# Reading a nanobody's interface with a sulfurtransferase

An arginine in a loop of the target, a sulfurtransferase from an Omnitrophica bacterium, meets both a glutamate and another arginine on the starting nanobody. Around it lie nonpolar side chains and exposed backbone. All structures and outcomes here are model predictions, untested by experiment.

Target sequence: MPKSFKEFVQEARESGIPEIDAKTLKEKMERGDRFVLIDVRDTEDRENGTIPGAIHLSKGKLELKIADEISDPKEEIVLHCGGGSRSLLAAKSLREMGYENVTSLAGGYRGWKELQ

Starting nanobody: QVQLVESGGGVVQTGDSLMLSCTVSGHIDSNSLMGWFRQTPRKQREFVAAIMTIGGYTIYGNSVKGRFTVSRDNAKNMVYLRMNSLKPEDTAVYFCAVRNRIIRFSLAAEEFDYWGQGTQVTVSS

In silico complex, binder last:
């Protein structure tokens, strides 16, 4: 039987991908941390709003395009999607590619929007 | 090329308000950061405030939070800094700055691409 999406995401979480919440992301921005914020949602999802300062690399193109934007493996990267599941998978994928400092935004864009 | 011109500086008394303006000419990417830094002699430029071109999200330095307000007029291509409850410690040259097309978030002065000439604000006790 194929693994469920829920199981797959839980394995990514258990593999040690760090997560931050929207409050922590807001604090990082307010104190001026240097980091890249990547929105992995599909283009259509962005029509109803984005997190300020995020660059867009959809999950389907992330691994293909990431090196064009970010060549330093030590760059701090925060990934987000709508709710935090796809970005966990994306963070694990980038770690496997050799990016050393990748974090997923728990709660995604929806959690960010609720905090505002 | 982007050009920035500040105006509105001057000499004021402690407790006064003042508004700085920055005229922005040239192409600004939709995902950009516009803001204000200040500098006193013998110190590095200090971040004051910024506004994102997308969504109007604002960020303030701790020393000015609650007293200063950054805003933008897209139609006139202007950025403003309203400074209330001014203190002698706010005395500095104020610079408008733009980070055109954000790849990474940062409030460090060296990450900003374009700078104005600066305008002096002096707050007397």
């Amino acid at each position: 039987m194929p693994k469920s999406f829920k199981e797959f995401v839980q394995e990514a979480r258990e593999s040690g991908i760090p997560e931050i919440d929207a409050k922590t992301l807001k604090e990082k921005m307010e104190r001026g941390d240097r980091f890249v914020l990547i929105d992995v949602r599909d283009t259509e999802d962005r029509e109803n709003g984005t997190i300020p300062g995020a660059i867009h690399l959809s999950k389907g193109k992330l691994e293909l395009k990431i090196a064009d934007e970010i060549s330093d493996p030590k760059e701090e990267i925060v990934l987000h999607c709508g709710g935090g599941s796809r970005s966990l998978l994306a963070a694990k994928s980038l770690r496997e590619m050799g990016y050393e400092n990748v974090t997923s935004l728990a709660g995604g864009y929806r959690g960010w929007k609720e905090l505002q | 090329q982007v050009q920035l011109v500040e105006s509105g500086g001057g000499v004021v008394q402690t407790g006064d308000s003042l508004m700085l303006s920055c005229t922005v000419s040239g192409h600004i990417d939709s995902n950009s950061l516009m803001g204000w830094f200040r500098q006193t002699p013998r110190k590095q430029r200090e971040f004051v405030a910024a506004i994102m071109t997308i969504g109007g999200y604002t960020i303030y330095g701790n020393s000015v939070k609650g007293r200063f307000t950054v805003s933008r007029d897209n139609a006139k291509n202007m950025v403003y800094l309203r400074m209330n409850s001014l203190k002698p410690e706010d005395t500095a040259v104020y610079f408008c700055a733009v980070r055109n097309r954000i790849i990474r978030f940062s409030l460090a002065a060296e990450e900003f691409d374009y700078w104005g000439q600066g305008t002096q604000v002096t707050v007397s006790s």

Numbering runs sequentially along each chain, not by an antibody scheme. Mutations are always in the binder. Each design is built from and compared with the reference, the best so far, and its mutations are kept only if it does better.

## Design 1

Binder Asn31 hydrogen-bonds to the target's Ala54 backbone, Ile103 grazes the surface, and Glu111 pairs with target Arg34. What is the verdict on histidine, glycine and alanine in their respective places?

Highly detrimental, by prediction. No reliable binding geometry emerges. Losing the salt bridge may contribute, but no mutation can be singled out.

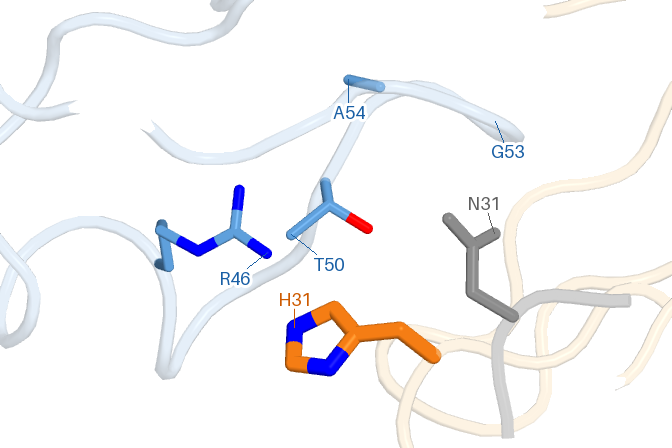
Histidine (orange) in place of Asn31 (gray), with target Gly53 and Ala54 (blue). Only one of the repeated predictions is pictured each time, with dashes for its possible hydrogen bonds; the discussion ignores those that don't recur across predictions.

## Design 2

Binder Ile103, in CDR3, grazes target Val36, Ile55 and Glu69. True or false: leucine in its place changes binding very little?

False; predicted binding deteriorates. Leucine settles against target Ile55 and binder Phe105 gains contacts, but binder Asn31 loses its hydrogen bond, which may outweigh the added packing.

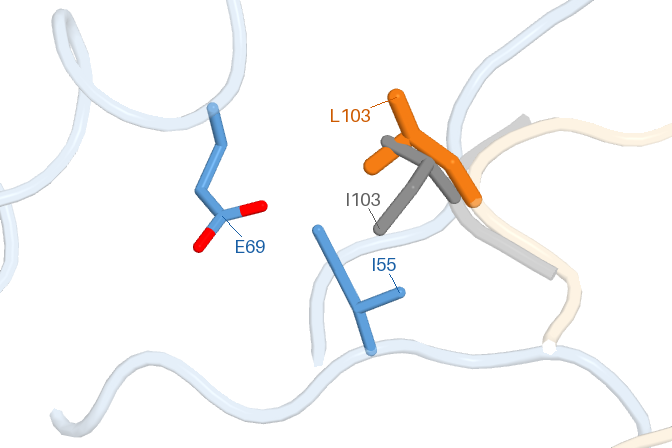
Leucine in place of Ile103, with target Ile55 and Glu69.

## Design 3

Binder Phe105, in CDR3, lies against target Met29, Gly32 and Phe35, sharing a backbone hydrogen bond with the last. Is isoleucine in its place deleterious?

Yes, severely so in the model. Isoleucine keeps that bond and reaches target Leu37 and Gly53, but binder Asn31 and Ile59 lose contacts. A branched side chain may seat the loop differently from a flat ring.

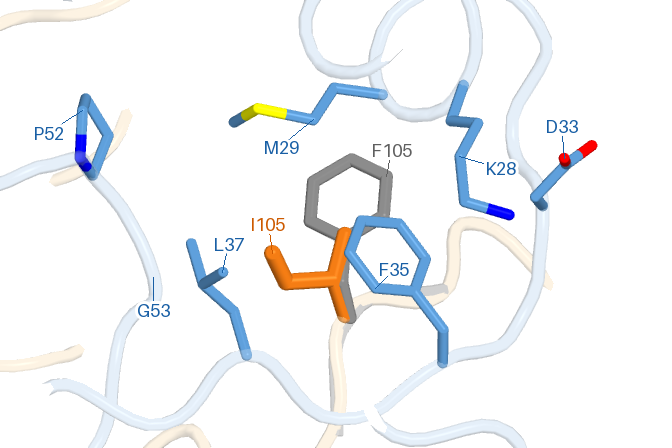
Isoleucine in place of Phe105, with target Met29, Phe35 and Leu37.

## Design 4

Binder Tyr57, in CDR2, touches target Met29, Pro52 and Trp112. Does leucine in its place improve or worsen binding?

It improves predicted binding, and this design becomes the reference. Leucine meets target Lys26 and Met29, while binder Ile54 and Ile102 reach target Pro52 and Gly53. The smaller side chain may let the loops settle closer.

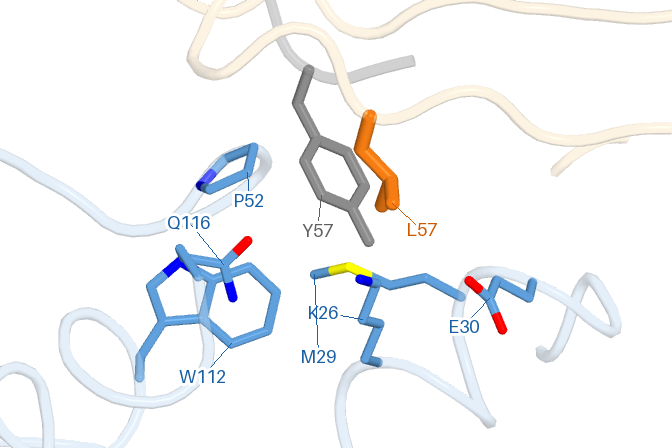
Leucine in place of Tyr57, with target Lys26, Met29, Pro52 and Trp112.

## Design 5

Binder Leu57 and Phe105 both touch target Met29, while Ser106 skims target Asp33 and Arg34. With phenylalanine, serine and aspartate in their respective places, is binding tighter or looser?

Far looser, the model predicts, and it cannot place the binder reliably. Exchanging a large nonpolar ring for serine is one plausible cause.

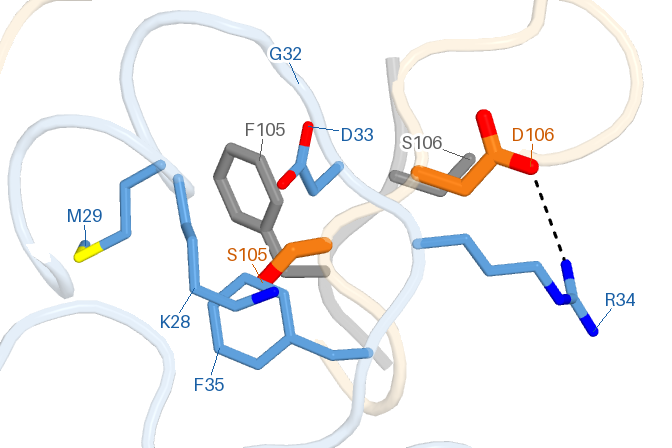
Serine in place of Phe105 and aspartate in place of Ser106, with target Met29, Asp33 and Arg34.

## Design 6

Binder Asn31 bonds to the backbone of target Gly53 and Ala54, Ile103 grazes target Ile55, and Phe105 meets target Phe35. What is the verdict on aspartate in place of Asn31 and leucine in place of the other two?

Strongly detrimental, as computed, with no dependable complex to inspect. Aspartate lacks asparagine's hydrogen-bond donor, though leucine at 103 already hurts alone.

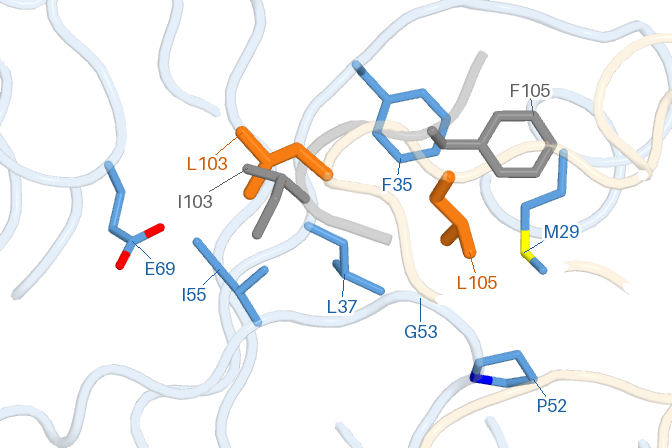
Leucines in place of Phe105 and Ile103, with target Met29, Phe35 and Ile55.

## Design 7

Binder Gly55, in CDR2, has no lasting target contact. True or false: aspartate in its place makes little difference?

False; predicted binding deteriorates sharply. Aspartate meets target Pro52, and binder Asn31 no longer rests against target Gly53. A charge beside a nonpolar ring may be costly, or the loop may need glycine's flexibility.

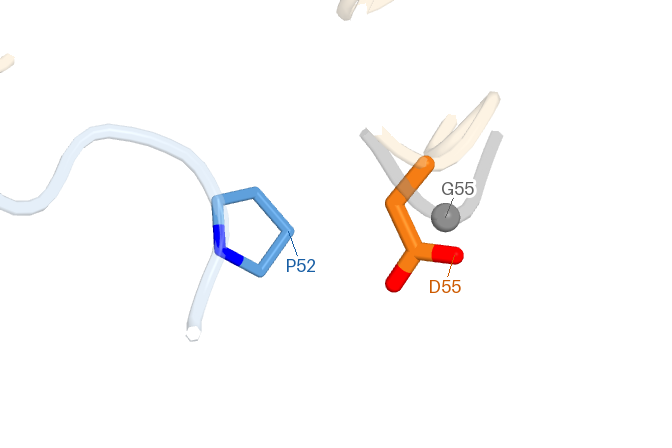
Aspartate in place of Gly55, with target Pro52.

## Design 8

Binder Leu33, in CDR1, makes no persistent contact with the target. Is isoleucine in its place deleterious?

No; it is predicted to be advantageous and joins the reference. Isoleucine also stays clear of the target, so contacts do not explain the gain.

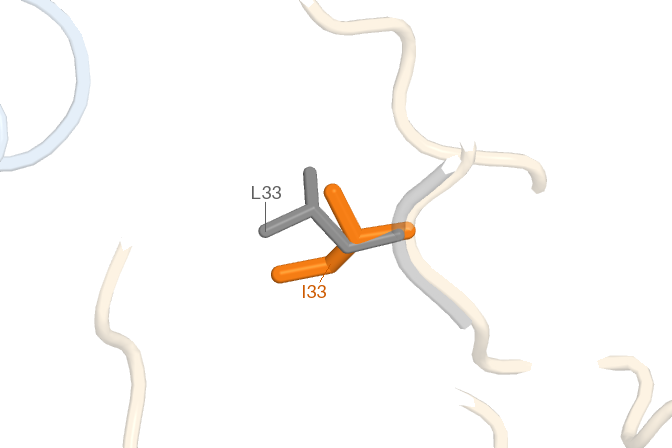
Isoleucine in place of Leu33, with no target residue close enough to draw.

## Design 9

Binder Met52, in CDR2, rests against target Pro52. Does valine in its place improve or worsen binding?

It worsens predicted binding. Valine still touches the proline, but binder Ile54 no longer does. Methionine's longer, flexible chain may support the neighboring packing better.

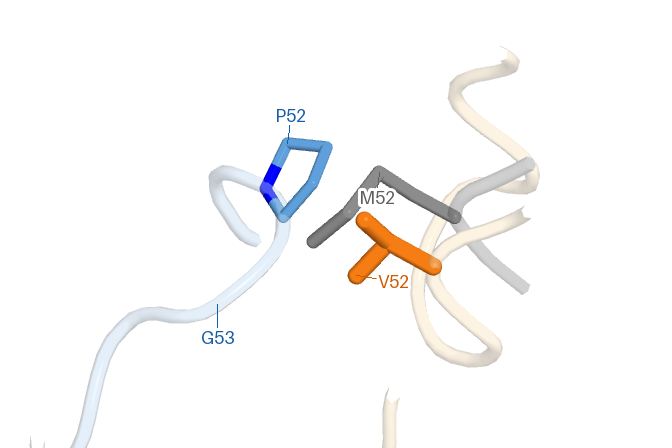
Valine in place of Met52, with target Pro52 and Gly53.

## Design 10

Binder Ile54 touches target Pro52, Leu57 touches target Lys26 and Met29, and Ile59 touches target Glu30. With tryptophan, tyrosine and leucine in their respective places, is binding tighter or looser?

Much looser, by prediction. All three make contacts, with tryptophan hydrogen-bonding to target Thr50, but binder Asn31 loses its hold on the target backbone. The added bulk may displace CDR1.

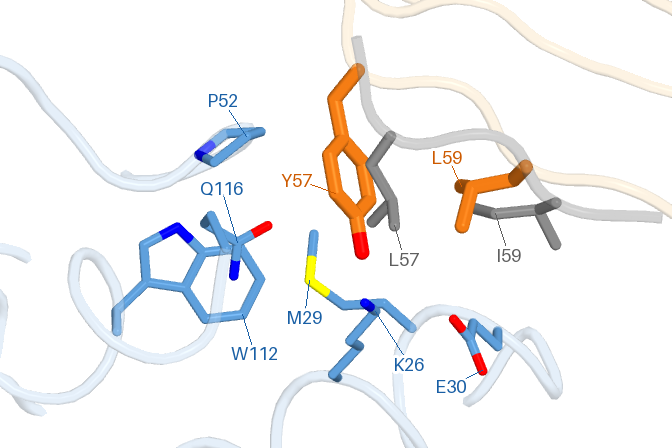
Tyrosine in place of Leu57 and leucine in place of Ile59, with target Met29, Glu30 and Trp112.

## Design 11

Binder Asn31 holds the target backbone, Ile54 meets target Pro52, and Phe105 meets target Met29 and Phe35. What is the verdict on tyrosine, methionine and leucine in their respective places?

Very detrimental in the model, which finds no convincing arrangement. Disturbing a polar and a nonpolar anchor together may be too much.

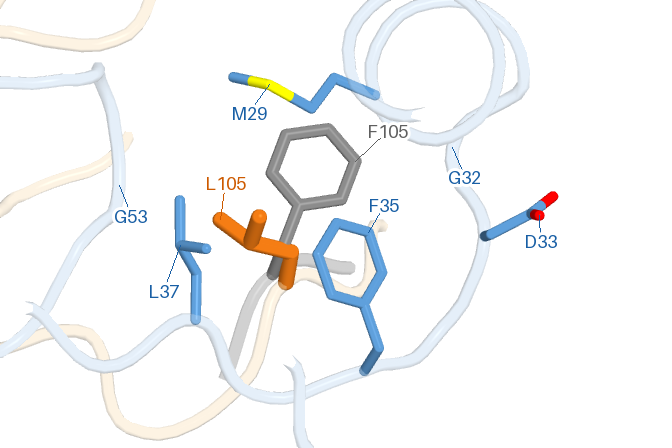
Leucine in place of Phe105, with target Met29 and Phe35.

## Design 12

Binder Leu107, in CDR3, covers target Gly32. True or false: glutamine in its place hardly alters binding?

False; modelled binding deteriorates greatly. Glutamine keeps that contact and binder Phe105 gains others, but binder Asn31 loses its packing against target Gly53. A polar amide may suit this spot poorly.

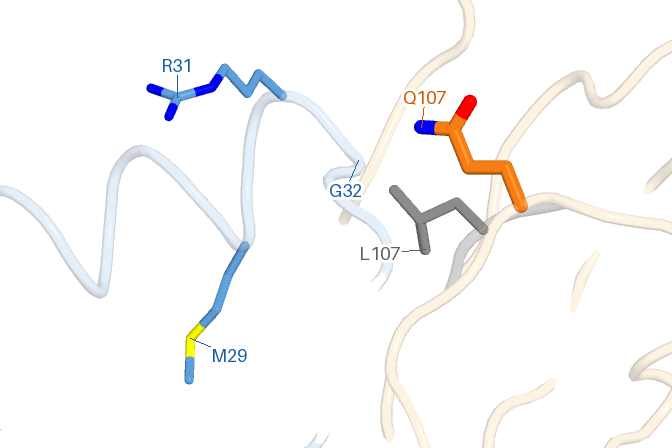
Glutamine in place of Leu107, with target Met29, Arg31 and Gly32.

## Design 13

Binder Met34 has no stable target contact, Ile54 touches target Pro52, and Leu57 touches target Lys26 and Met29. Are leucine, valine and tyrosine in their respective places deleterious?

No; together they improve predicted binding, and all enter the reference. Leucine stays off the target, and valine keeps the proline contact. Tyrosine meets target Met29, Pro52 and Trp112 and hydrogen-bonds to target Glu30. A smaller neighbor at 54 may accommodate tyrosine better, but no mutation's share is isolated.

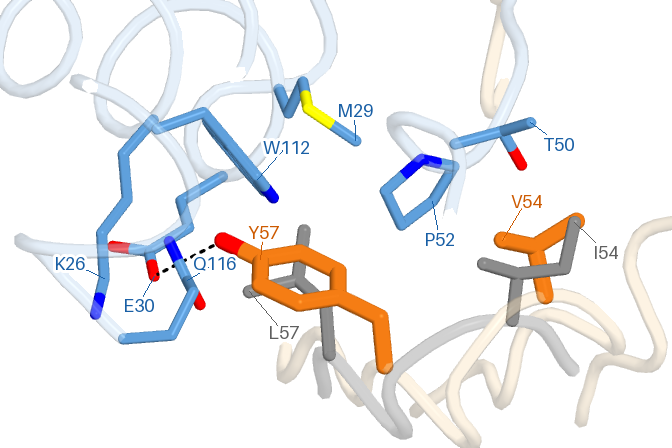
Tyrosine in place of Leu57 and valine in place of Ile54, with target Glu30, Pro52 and Trp112.

## Design 14

Binder Tyr57 and Ile59 both meet target Glu30, while Arg104 lies against target Arg34 and pairs with target Glu75. Do aspartate, valine and lysine in their respective places improve or worsen binding?

They greatly worsen predicted binding, leaving no trustworthy placement. Aspartate removes the aromatic surface and may repel target Glu30, though the other mutations could contribute.

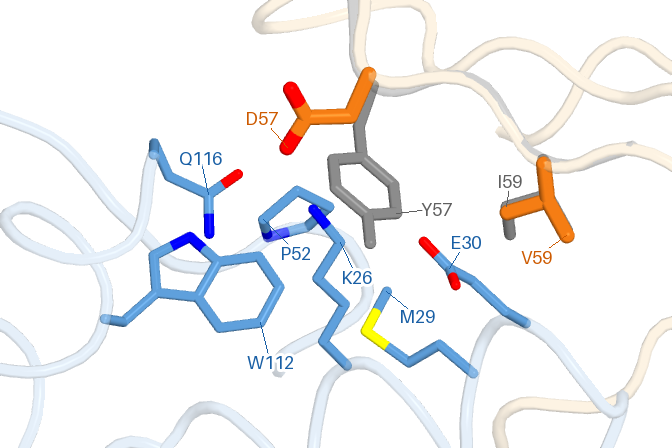
Aspartate in place of Tyr57 and valine in place of Ile59, laid onto the reference's pose, with target Met29 and Glu30.

## Design 15

Binder Leu107 still covers target Gly32. With phenylalanine in its place, is binding tighter or looser?

Far looser, as modelled. The ring keeps that contact, but binder Asn31 and Tyr57 lose hydrogen bonds to target Gly53 and Glu30, respectively. Its bulk may tilt the nanobody.

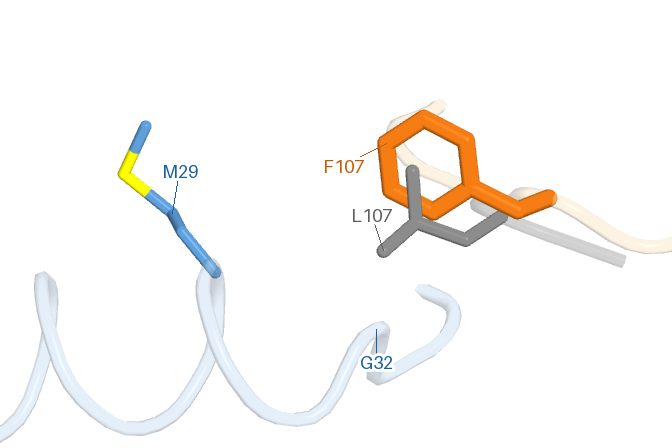
Phenylalanine in place of Leu107, with target Met29 and Gly32.

## Design 16

Binder Met52 touches target Met29 and Pro52, Ile103 skims the surface around target Ile55, and Phe105 meets target Met29 and Phe35. What is the verdict on valine, phenylalanine and asparagine in their respective places?

Severely detrimental, by prediction, with no credible complex. Valine at 52 already hurts alone, and asparagine probably sacrifices nonpolar packing.

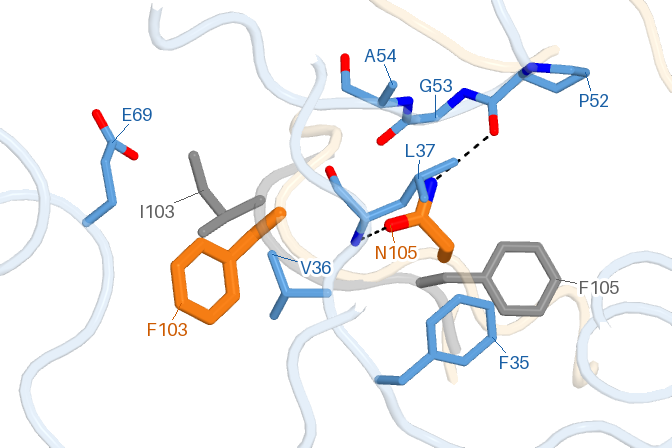
Asparagine in place of Phe105 and phenylalanine in place of Ile103, with target Phe35, Val36 and Glu69.

## What this target wants

Design 13 is the best overall, predicted to bind far better than the start. It carries isoleucine in place of Leu33, leucine in place of Met34 and valine in place of Ile54, with Tyr57 restored.

Final nanobody: QVQLVESGGGVVQTGDSLMLSCTVSGHIDSNSILGWFRQTPRKQREFVAAIMTVGGYTIYGNSVKGRFTVSRDNAKNMVYLRMNSLKPEDTAVYFCAVRNRIIRFSLAAEEFDYWGQGTQVTVSS

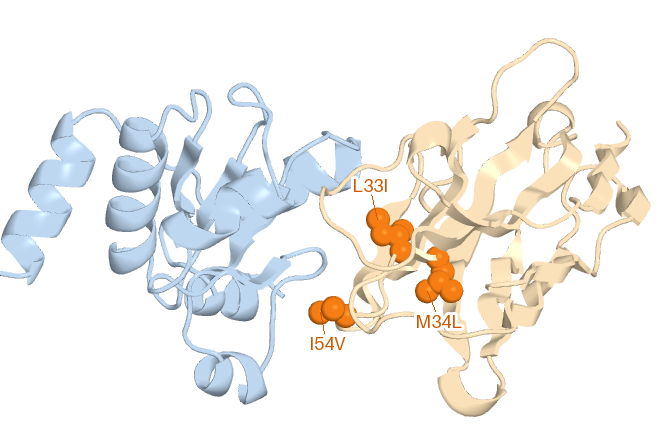
The final complex, with the target pale blue, the binder pale orange and side chains that differ from the start as orange spheres.

The predictions favor binder Asn31 against the backbone of target Gly53 and Ala54, the Phe105 ring against target Met29 and Phe35, and Leu107 over target Gly32. In CDR2, they favor nonpolar Met52 and a modest aliphatic residue at 54 beside target Pro52. At binder position 57, leucine does better in the starting context, while tyrosine works alongside Val54 and Leu34. Binder Ile59 keeps its contact with target Glu30, and Arg104 and Glu111 their salt bridges to target Glu75 and Arg34, though none is tested alone.

In the binder, the predictions disfavor aspartate at 55, leucine at 103, losing the ring at 105, and an amide or aromatic ring at 107. Above all, they disfavor new contacts that come at the expense of Asn31's hold on the target backbone.